The target was FecR protein domain-containing protein.

Target sequence: MSGFSRAGCCALAWSLLLIGSATAQPATDVGCTASPSAAGTQVWRCDNGITIVAENGARFELKDVNRDGHIDTVELSGKALLVEVPRKPGGNPFKVLTPQAIAAVRGTKWAVDVAETKTSVFVANGRVGVTRRVARGRGAVLGPGEGVDVEASGPLTVKTWGQPRVDALMARLGQ

Starting minibinder: SPSEEMRQFVEESQRDHEQDERDEEEWLRRQGLEGNPQVQRFRQKRREAMRKFVELWQQVIEDLEREEAQQ

This is the structural model for those sequences.
């Protein structure tokens, strides 16, 4: 009956908990944990290997639509996200929904930027399928270095983005 | 063409999914987990998610093909 040796261990555990609570953010019900970033972005790491970097002030919601306990969808309503979806056994297809667009992927690194009337999608690695959300519309597949601007109407024109445009978006995403 | 590119994207995604399913099935067999009910529920949901992914793009492909045939 000696509680004194355990009191020392408890004090060390409290010190570690205090350090942890300074950085802790509650895990979502989709298996993702937020952590702070030196660039003012927010980094979400998910237990299925998906990583999401959110621009400062981005408005988004993480979802598990198929109810398997893991993120499969993000609704983005403002500003930008950088998304990395691993190409790994057991991975689900992943979607980003915006007011103008649906983008769906497997095994990609890509960015989505939502402005007032326009969604822009850029692919760093892999391939991304994009279609307009609310009107039956044209679709496009983007490969590395390509982007598309999706508005309420009009064609989906895939272009290779110039480096200044890529750099500007990536800077907003802490890259 | 846009429809051909989208079709290739979907077919590639389906082939990757089927390979992932085979690799996982083999791994589960080696671990003795093939009959685990929770594992089978996750696999069923993933297959269902993949079917919905294909369904989304099939609708887009059909629209693109109609447009291309009229040009």
């Amino acid at each position: 009956m000696s509680g004194f040796s355990r009191a020392g261990c408890c004090a060390l555990a409290w010190s570690l908990l205090l350090i942890g609570s300074a950085t802790a953010q509650p895990a979502t019900d989709v298996g993702c944990t937020a952590s702070p970033s030196a660039a003012g972005t927010q980094v979400w790491r998910c237990d299925n290997g998906i990583t999401i970097v959110a621009e400062n002030g981005a408005r988004f919601e993480l979802k598990d639509v198929n109810r398997d306990g893991h993120i499969d969808t993000v609704e983005l309503s403002g500003k930008a996200l950088l998304v990395e979806v691993p190409r790994k056994p057991g991975g689900n297809p992943f979607k980003v929904l915006t007011p103008q667009a649906i983008a769906a992927v497997r095994g990609t690194k890509w960015a989505v930027d939502v402005a007032e009337t326009k969604t822009s999608v850029f692919v760093a690695n892999g391939r991304v399928g994009v279609t307009r959300r609310v009107a039956r519309g044209r679709g496009a597949v983007l490969g590395p270095g390509e982007g598309v601007d999706v508005e309420a109407s009009g064609p989906l024109t895939v272009k290779t983005w110039g480096q200044p445009r890529v750099d500007a978006l990536m800077a907003r995403l802490g890259q | 063409s846009p429809s051909e590119e989208m079709r290739q994207f979907v077919e590639e995604s389906q082939r990757d999914h089927e390979q992932d399913e085979r690799d996982e099935e083999e791994w589960l067999r080696r671990q003795g987990l093939e009959g685990n009910p929770q594992v089978q529920r996750f696999r069923q949901k993933r297959r269902e998610a993949m079917r919905k992914f294909v369904e989304l793009w099939q609708q887009v492909i059909e629209d693109l093909e109609r447009e291309e045939a009229q040009q």

Every structure and outcome here came from computation, not from an assay.

The first trial, R41I/L56K/D63E, was predicted to be neutral, so the starting design remained the incumbent. Binder position 41 stayed clear of the target, and position 56 only grazed it. The longer Glu63 reached the target's Arg136, where Asp63 had brushed Gly137, but this brought no net advantage.

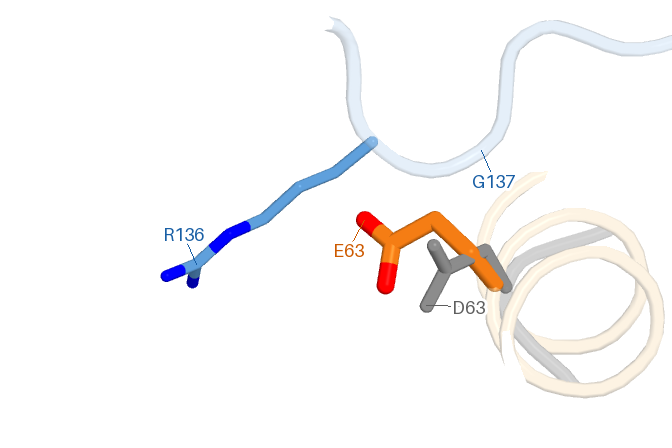
D63E beside target Arg136 and Gly137, with the old side chain gray, the new one orange and target residues blue. Throughout, dashed lines are the polar contacts of just the one model drawn; a bond that most other predictions lack is treated as absent in the text.

R46L/F53I/W57N was predicted to destabilize the complex severely, and the variant could not be placed reliably. The binder's Arg46 had hydrogen-bonded to the backbone of target Gly90, its Phe53 had covered Pro93 and Ala104, and its Trp57 had lain across Ala104, Gly129, Val130 and Thr131. Losing both rings probably stripped away much of the nonpolar interface.

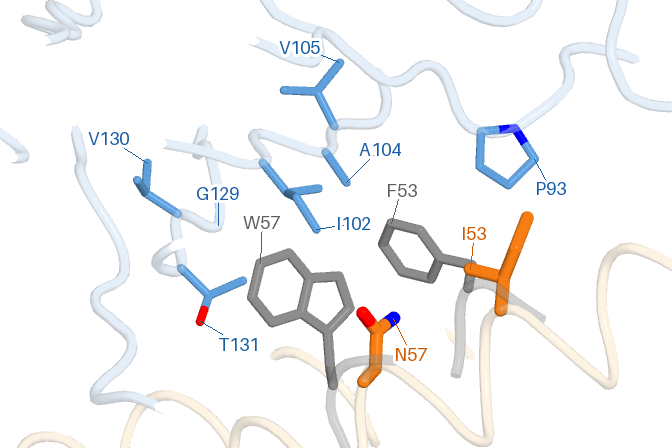
W57N and F53I laid onto the earlier pose, near target Pro93, Ala104, Gly129 and Thr131.

H17Y/W57H was expected to reduce affinity sharply and also left the binding mode uncertain. Binder His17 had only skimmed target Arg106, so suspicion fell on position 57, where a small, polar imidazole may have covered the target's strands poorly.

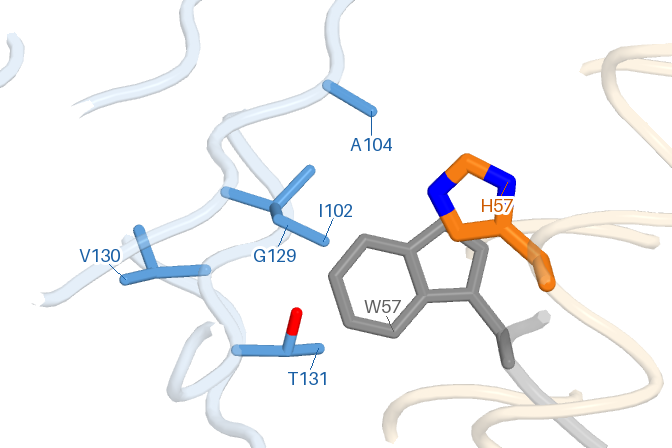
W57H with target Ile102, Ala104, Gly129, Val130 and Thr131.

F9L/E12V/F42A gave a far poorer predicted binder, with no dependable placement. The swaps removed the binder's Phe9 ring from target Arg127, Gly129 and Val141, its Glu12 salt bridge to Arg127, and its Phe42 ring from Asp68. Any of these losses could have mattered.

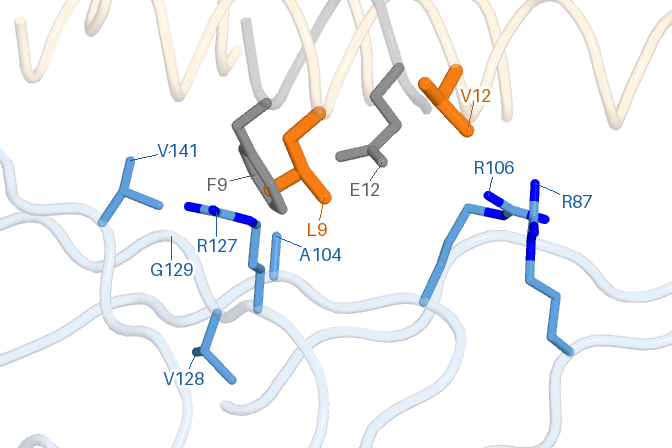
F9L and E12V near target Arg127, Gly129 and Val141.

W57F/Q59R was predicted to bind more tightly and became the incumbent. The binder's Phe57 kept tryptophan's contacts with target Ala104, Gly129 and Thr131, while position 59 made no lasting contact before or after. Set beside the asparagine and histidine variants, this suggested that a hydrophobic ring suited position 57, though the contacts did not explain the gain.

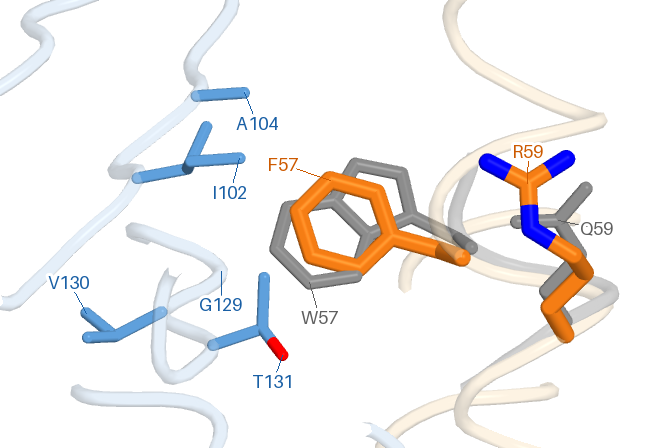
W57F and Q59R, with target Ala104, Gly129, Val130 and Thr131.

F9W/K45R/A49G was predicted to stabilize the complex and was carried forward. The binder's larger Trp9 reached target Ala104 while still lying against Arg127, Gly129 and Val141. At binder position 45, lysine had hydrogen-bonded to the backbone of target Asn66; arginine bonded to that of Arg67, despite their like charges. Binder Gly49 stayed marginal, while new salt bridges joined binder Asp16 to target Arg106 and binder Arg46 to target Asp68. No single swap could be credited.

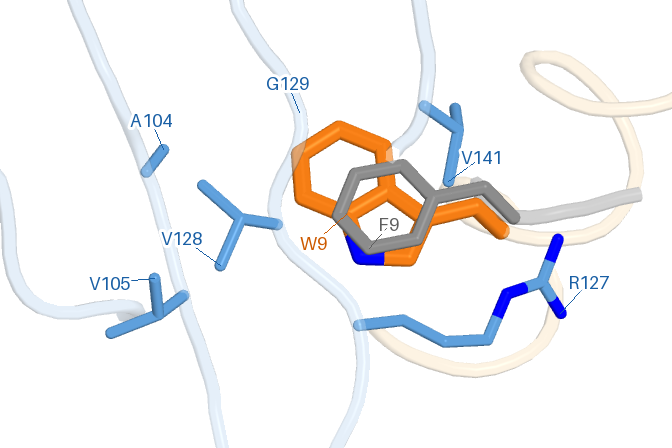
F9W among target Ala104, Arg127, Gly129 and Val141.

E5R/E24L was predicted to be deleterious. The binder's Glu5 had hardly met the target, whereas Arg5 rested on Val141 and paired with Glu146. Binder Leu24 gained contact with target Phe4, outside the main site. The salt bridges from binder Asp16 to target Arg106 and binder Arg46 to target Asp68 disappeared, perhaps outweighing those additions.

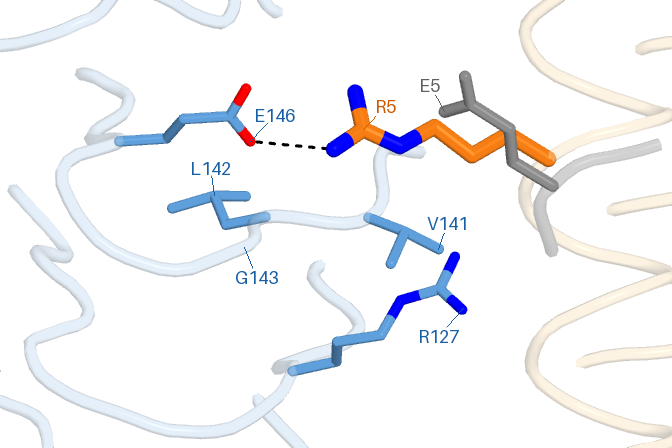
E5R near target Arg127, Val141 and Glu146.

M6V/D20Q was predicted to bind much more weakly. The binder's Met6 had stretched along target Gly139, Ala140 and Val141, but the shorter valine reached only Val141. Uncharged binder Gln20 lay against target Pro89 and Gly90 without aspartate's salt bridge to Arg106. Lost reach and lost charge were both plausible causes.

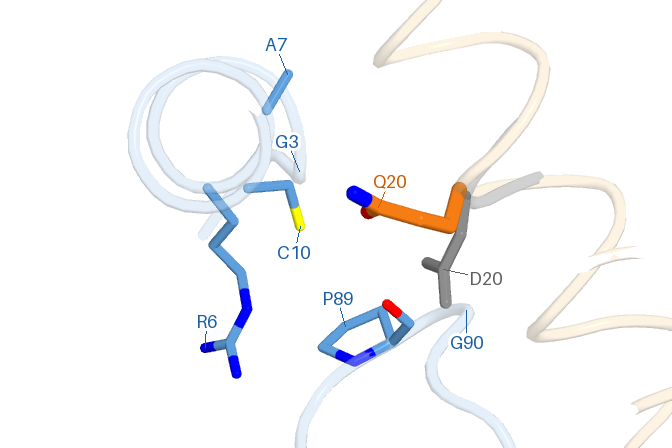
D20Q, with the old binder laid onto the new pose, near target Arg6, Pro89 and Gly90.

S13E/L64Q/E67A was expected to reduce affinity. The binder's Glu13 formed a salt bridge with target Arg106, which serine had merely brushed, but binder Asp16 lost its own, suggesting that the acids competed. Binder position 64 remained peripheral, and Ala67 gave up glutamate's pairing with target Arg138.

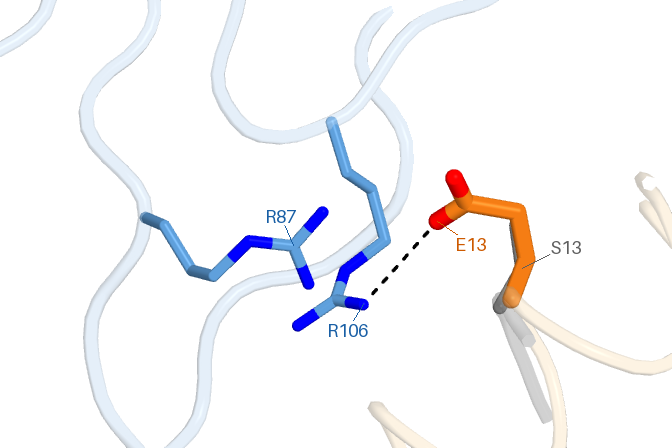
S13E with target Arg87 and Arg106.

E5R/E21M/F53M was predicted to be beneficial and took over as the incumbent. The binder's Arg5 again met target Val141 and Glu146, though close to the like-charged Arg127. Binder Met53 kept phenylalanine's contact with target Ala104 but not Pro93, and Met21 just reached target Gly90. Along that loop, binder Asp20 gained contact with target Lys88 and a backbone hydrogen bond to Gly90, while binder Asp23 settled against Pro89. Since E5R had also appeared in a rejected variant, the accompanying swaps evidently mattered.

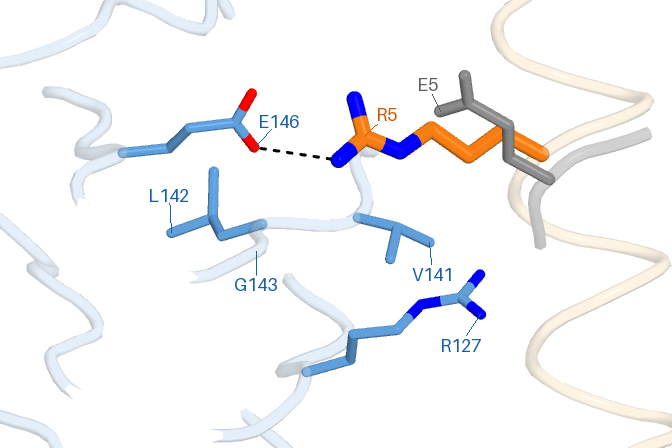
E5R with target Arg127, Val141, Leu142, Gly143 and Glu146.

D23E/R45K/V60A was predicted to destabilize the complex strongly. In the binder, Glu23 left target Pro89, Lys45 lost the backbone hydrogen bond to target Arg67 while staying near its charge, and Ala60 scarcely reached target Thr131, where valine had rested. The backbone bond between binder Asp20 and target Gly90 also went, so the damage appeared widespread.

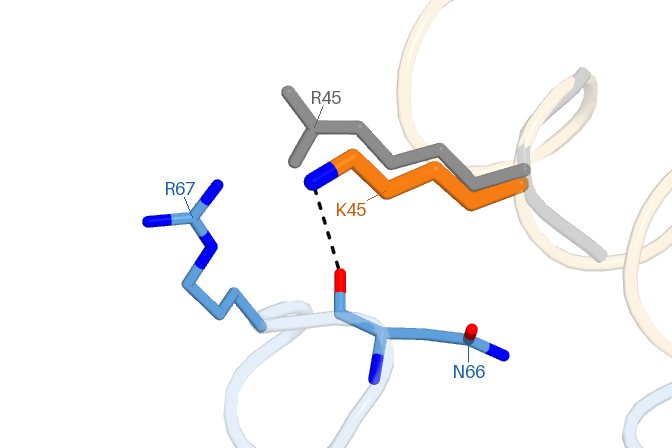
R45K, with the old binder laid onto the new pose, beside target Asn66 and Arg67.

R5L/D20E/F42Y produced a much poorer predicted binder. The binder's Leu5 could not pair with target Glu146. Its Glu20 kept the salt bridge to target Arg106 but lost the links to Arg87 and Gly90, suggesting that length mattered here as well as charge. Binder Tyr42 added contact with target His70, which did not rescue the variant.

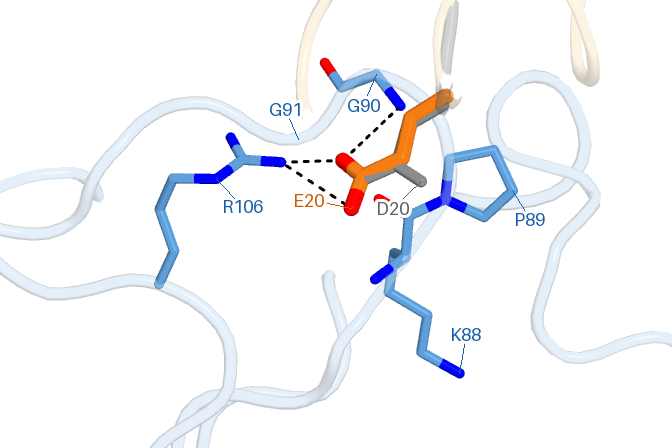
D20E, with the old binder laid onto the new pose, near target Lys88, Pro89, Gly90 and Arg106.

E24F/D63R/E67D was predicted to bind more weakly. The binder's Phe24 still met target Pro89 and Gly90, and its Asp67 still paired with Arg138. Binder Arg63 lost aspartate's hydrogen bond to the backbone of target Gly137 and lay against Arg136, a possibly unfavorable place for another positive charge.

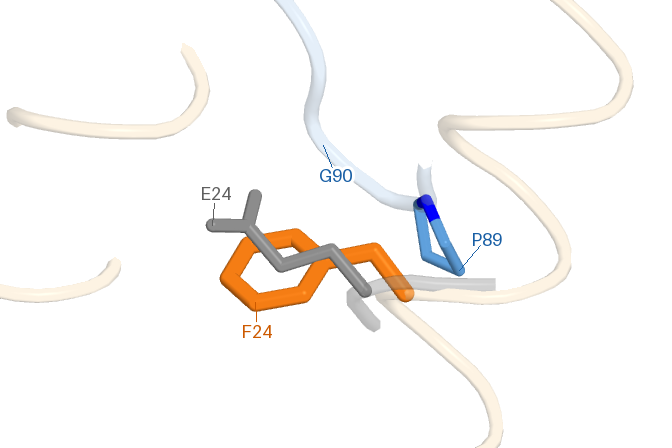
E24F beside target Pro89 and Gly90.

E24H/V60S was expected to reduce affinity greatly. Binder His24 lost glutamate's contacts with target Pro89 and Gly90, and binder Asp20 lost its salt bridge to Arg87. The binder's Ser60 hydrogen-bonded to target Thr131, but that may have been a poor exchange for valine's nonpolar packing.

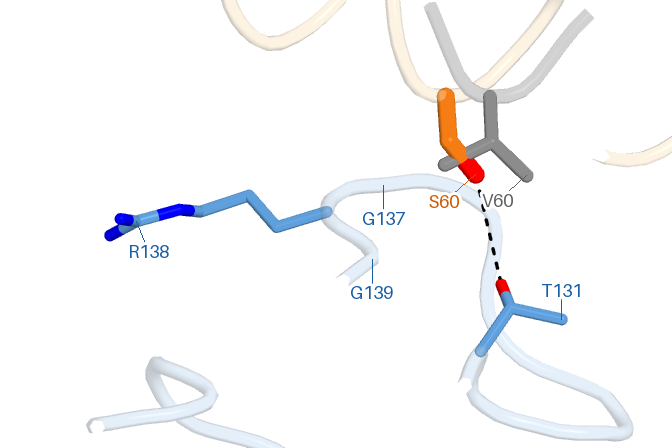
V60S near target Thr131, Gly137, Arg138 and Gly139.

K52A/E55R/V60A was predicted to be deleterious. Binder positions 52 and 55 had no steady partner on the target before or after, so the likeliest cause was the shortening of Val60, which again loosened contact with target Thr131.

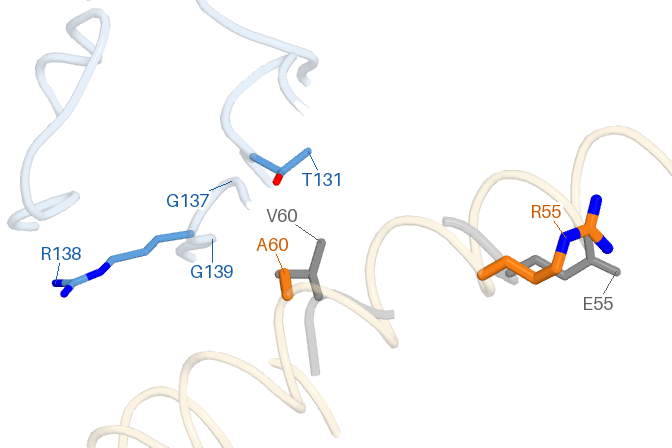
V60A and E55R, with target Thr131, Gly137, Arg138 and Gly139.

R5L/D16Y/H17D was predicted to bind far more weakly. Binder Leu5 again forfeited the pairing with target Glu146, while position 17 stayed marginal. The binder's Tyr16 leaned on target Arg106 in place of aspartate's salt bridge to Arg87, and its Asp20 lost links to Arg87 and Gly90. Disrupted charge pairing probably contributed.

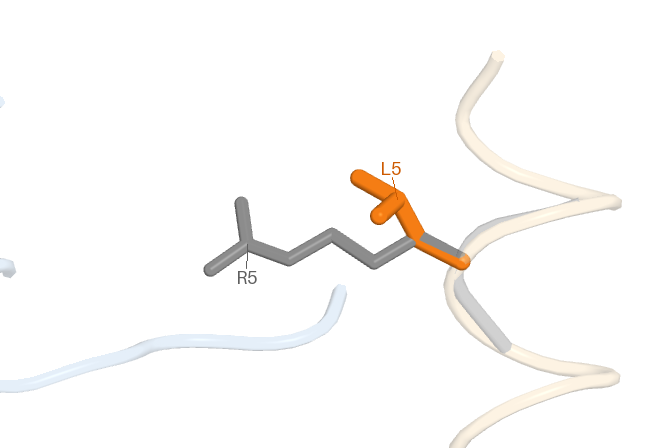
R5L, with the old binder laid onto the new pose.

The best design overall was the incumbent from the tenth trial, carrying E5R/F9W/E21M/K45R/A49G/F53M/W57F/Q59R. It was a far better predicted binder than the start, with a confidently modelled interface.

Final sequence: SPSERMRQWVEESQRDHEQDMRDEEEWLRRQGLEGNPQVQRFRQRRREGMRKMVELFQRVIEDLEREEAQQ

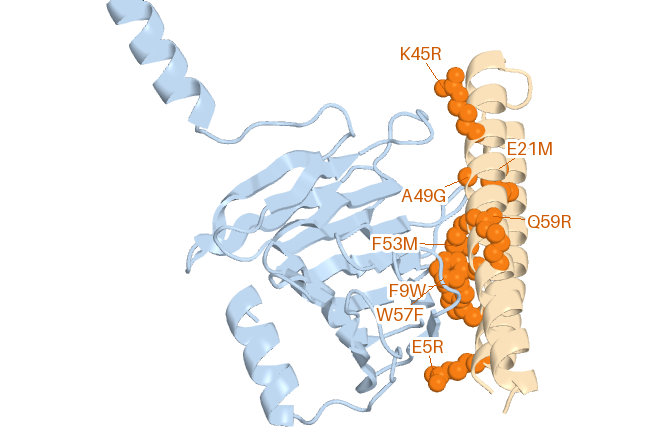
The final complex, with the target pale blue, the binder pale orange and side chains that differ from the start as orange spheres.

The predictions favored hydrophobic cover for the target's strands around Ala104, Gly129, Thr131 and Val141. In the binder, that meant aromatic rings at positions 9 and 57, methionine at 6, methionine or phenylalanine at 53, and valine at 60. Around this core they favored acids facing the target's arginines: binder Glu12 for Arg127, Asp16 for Arg87, the short Asp20 for Arg87 and Arg106, and Glu67 for Arg138. Binder arginines at 5, 45 and 46 served target Glu146, the Arg67 backbone and Asp68, respectively, while binder Asp23 and Glu24 lined the target's Pro89 loop.

The predictions disfavored variants that put small polar residues at binder position 57, shrank 6, 9 or 60, replaced Asp16 or Asp20, or set arginine at 63. Because the swaps always came in groups, each of these preferences remained an inference.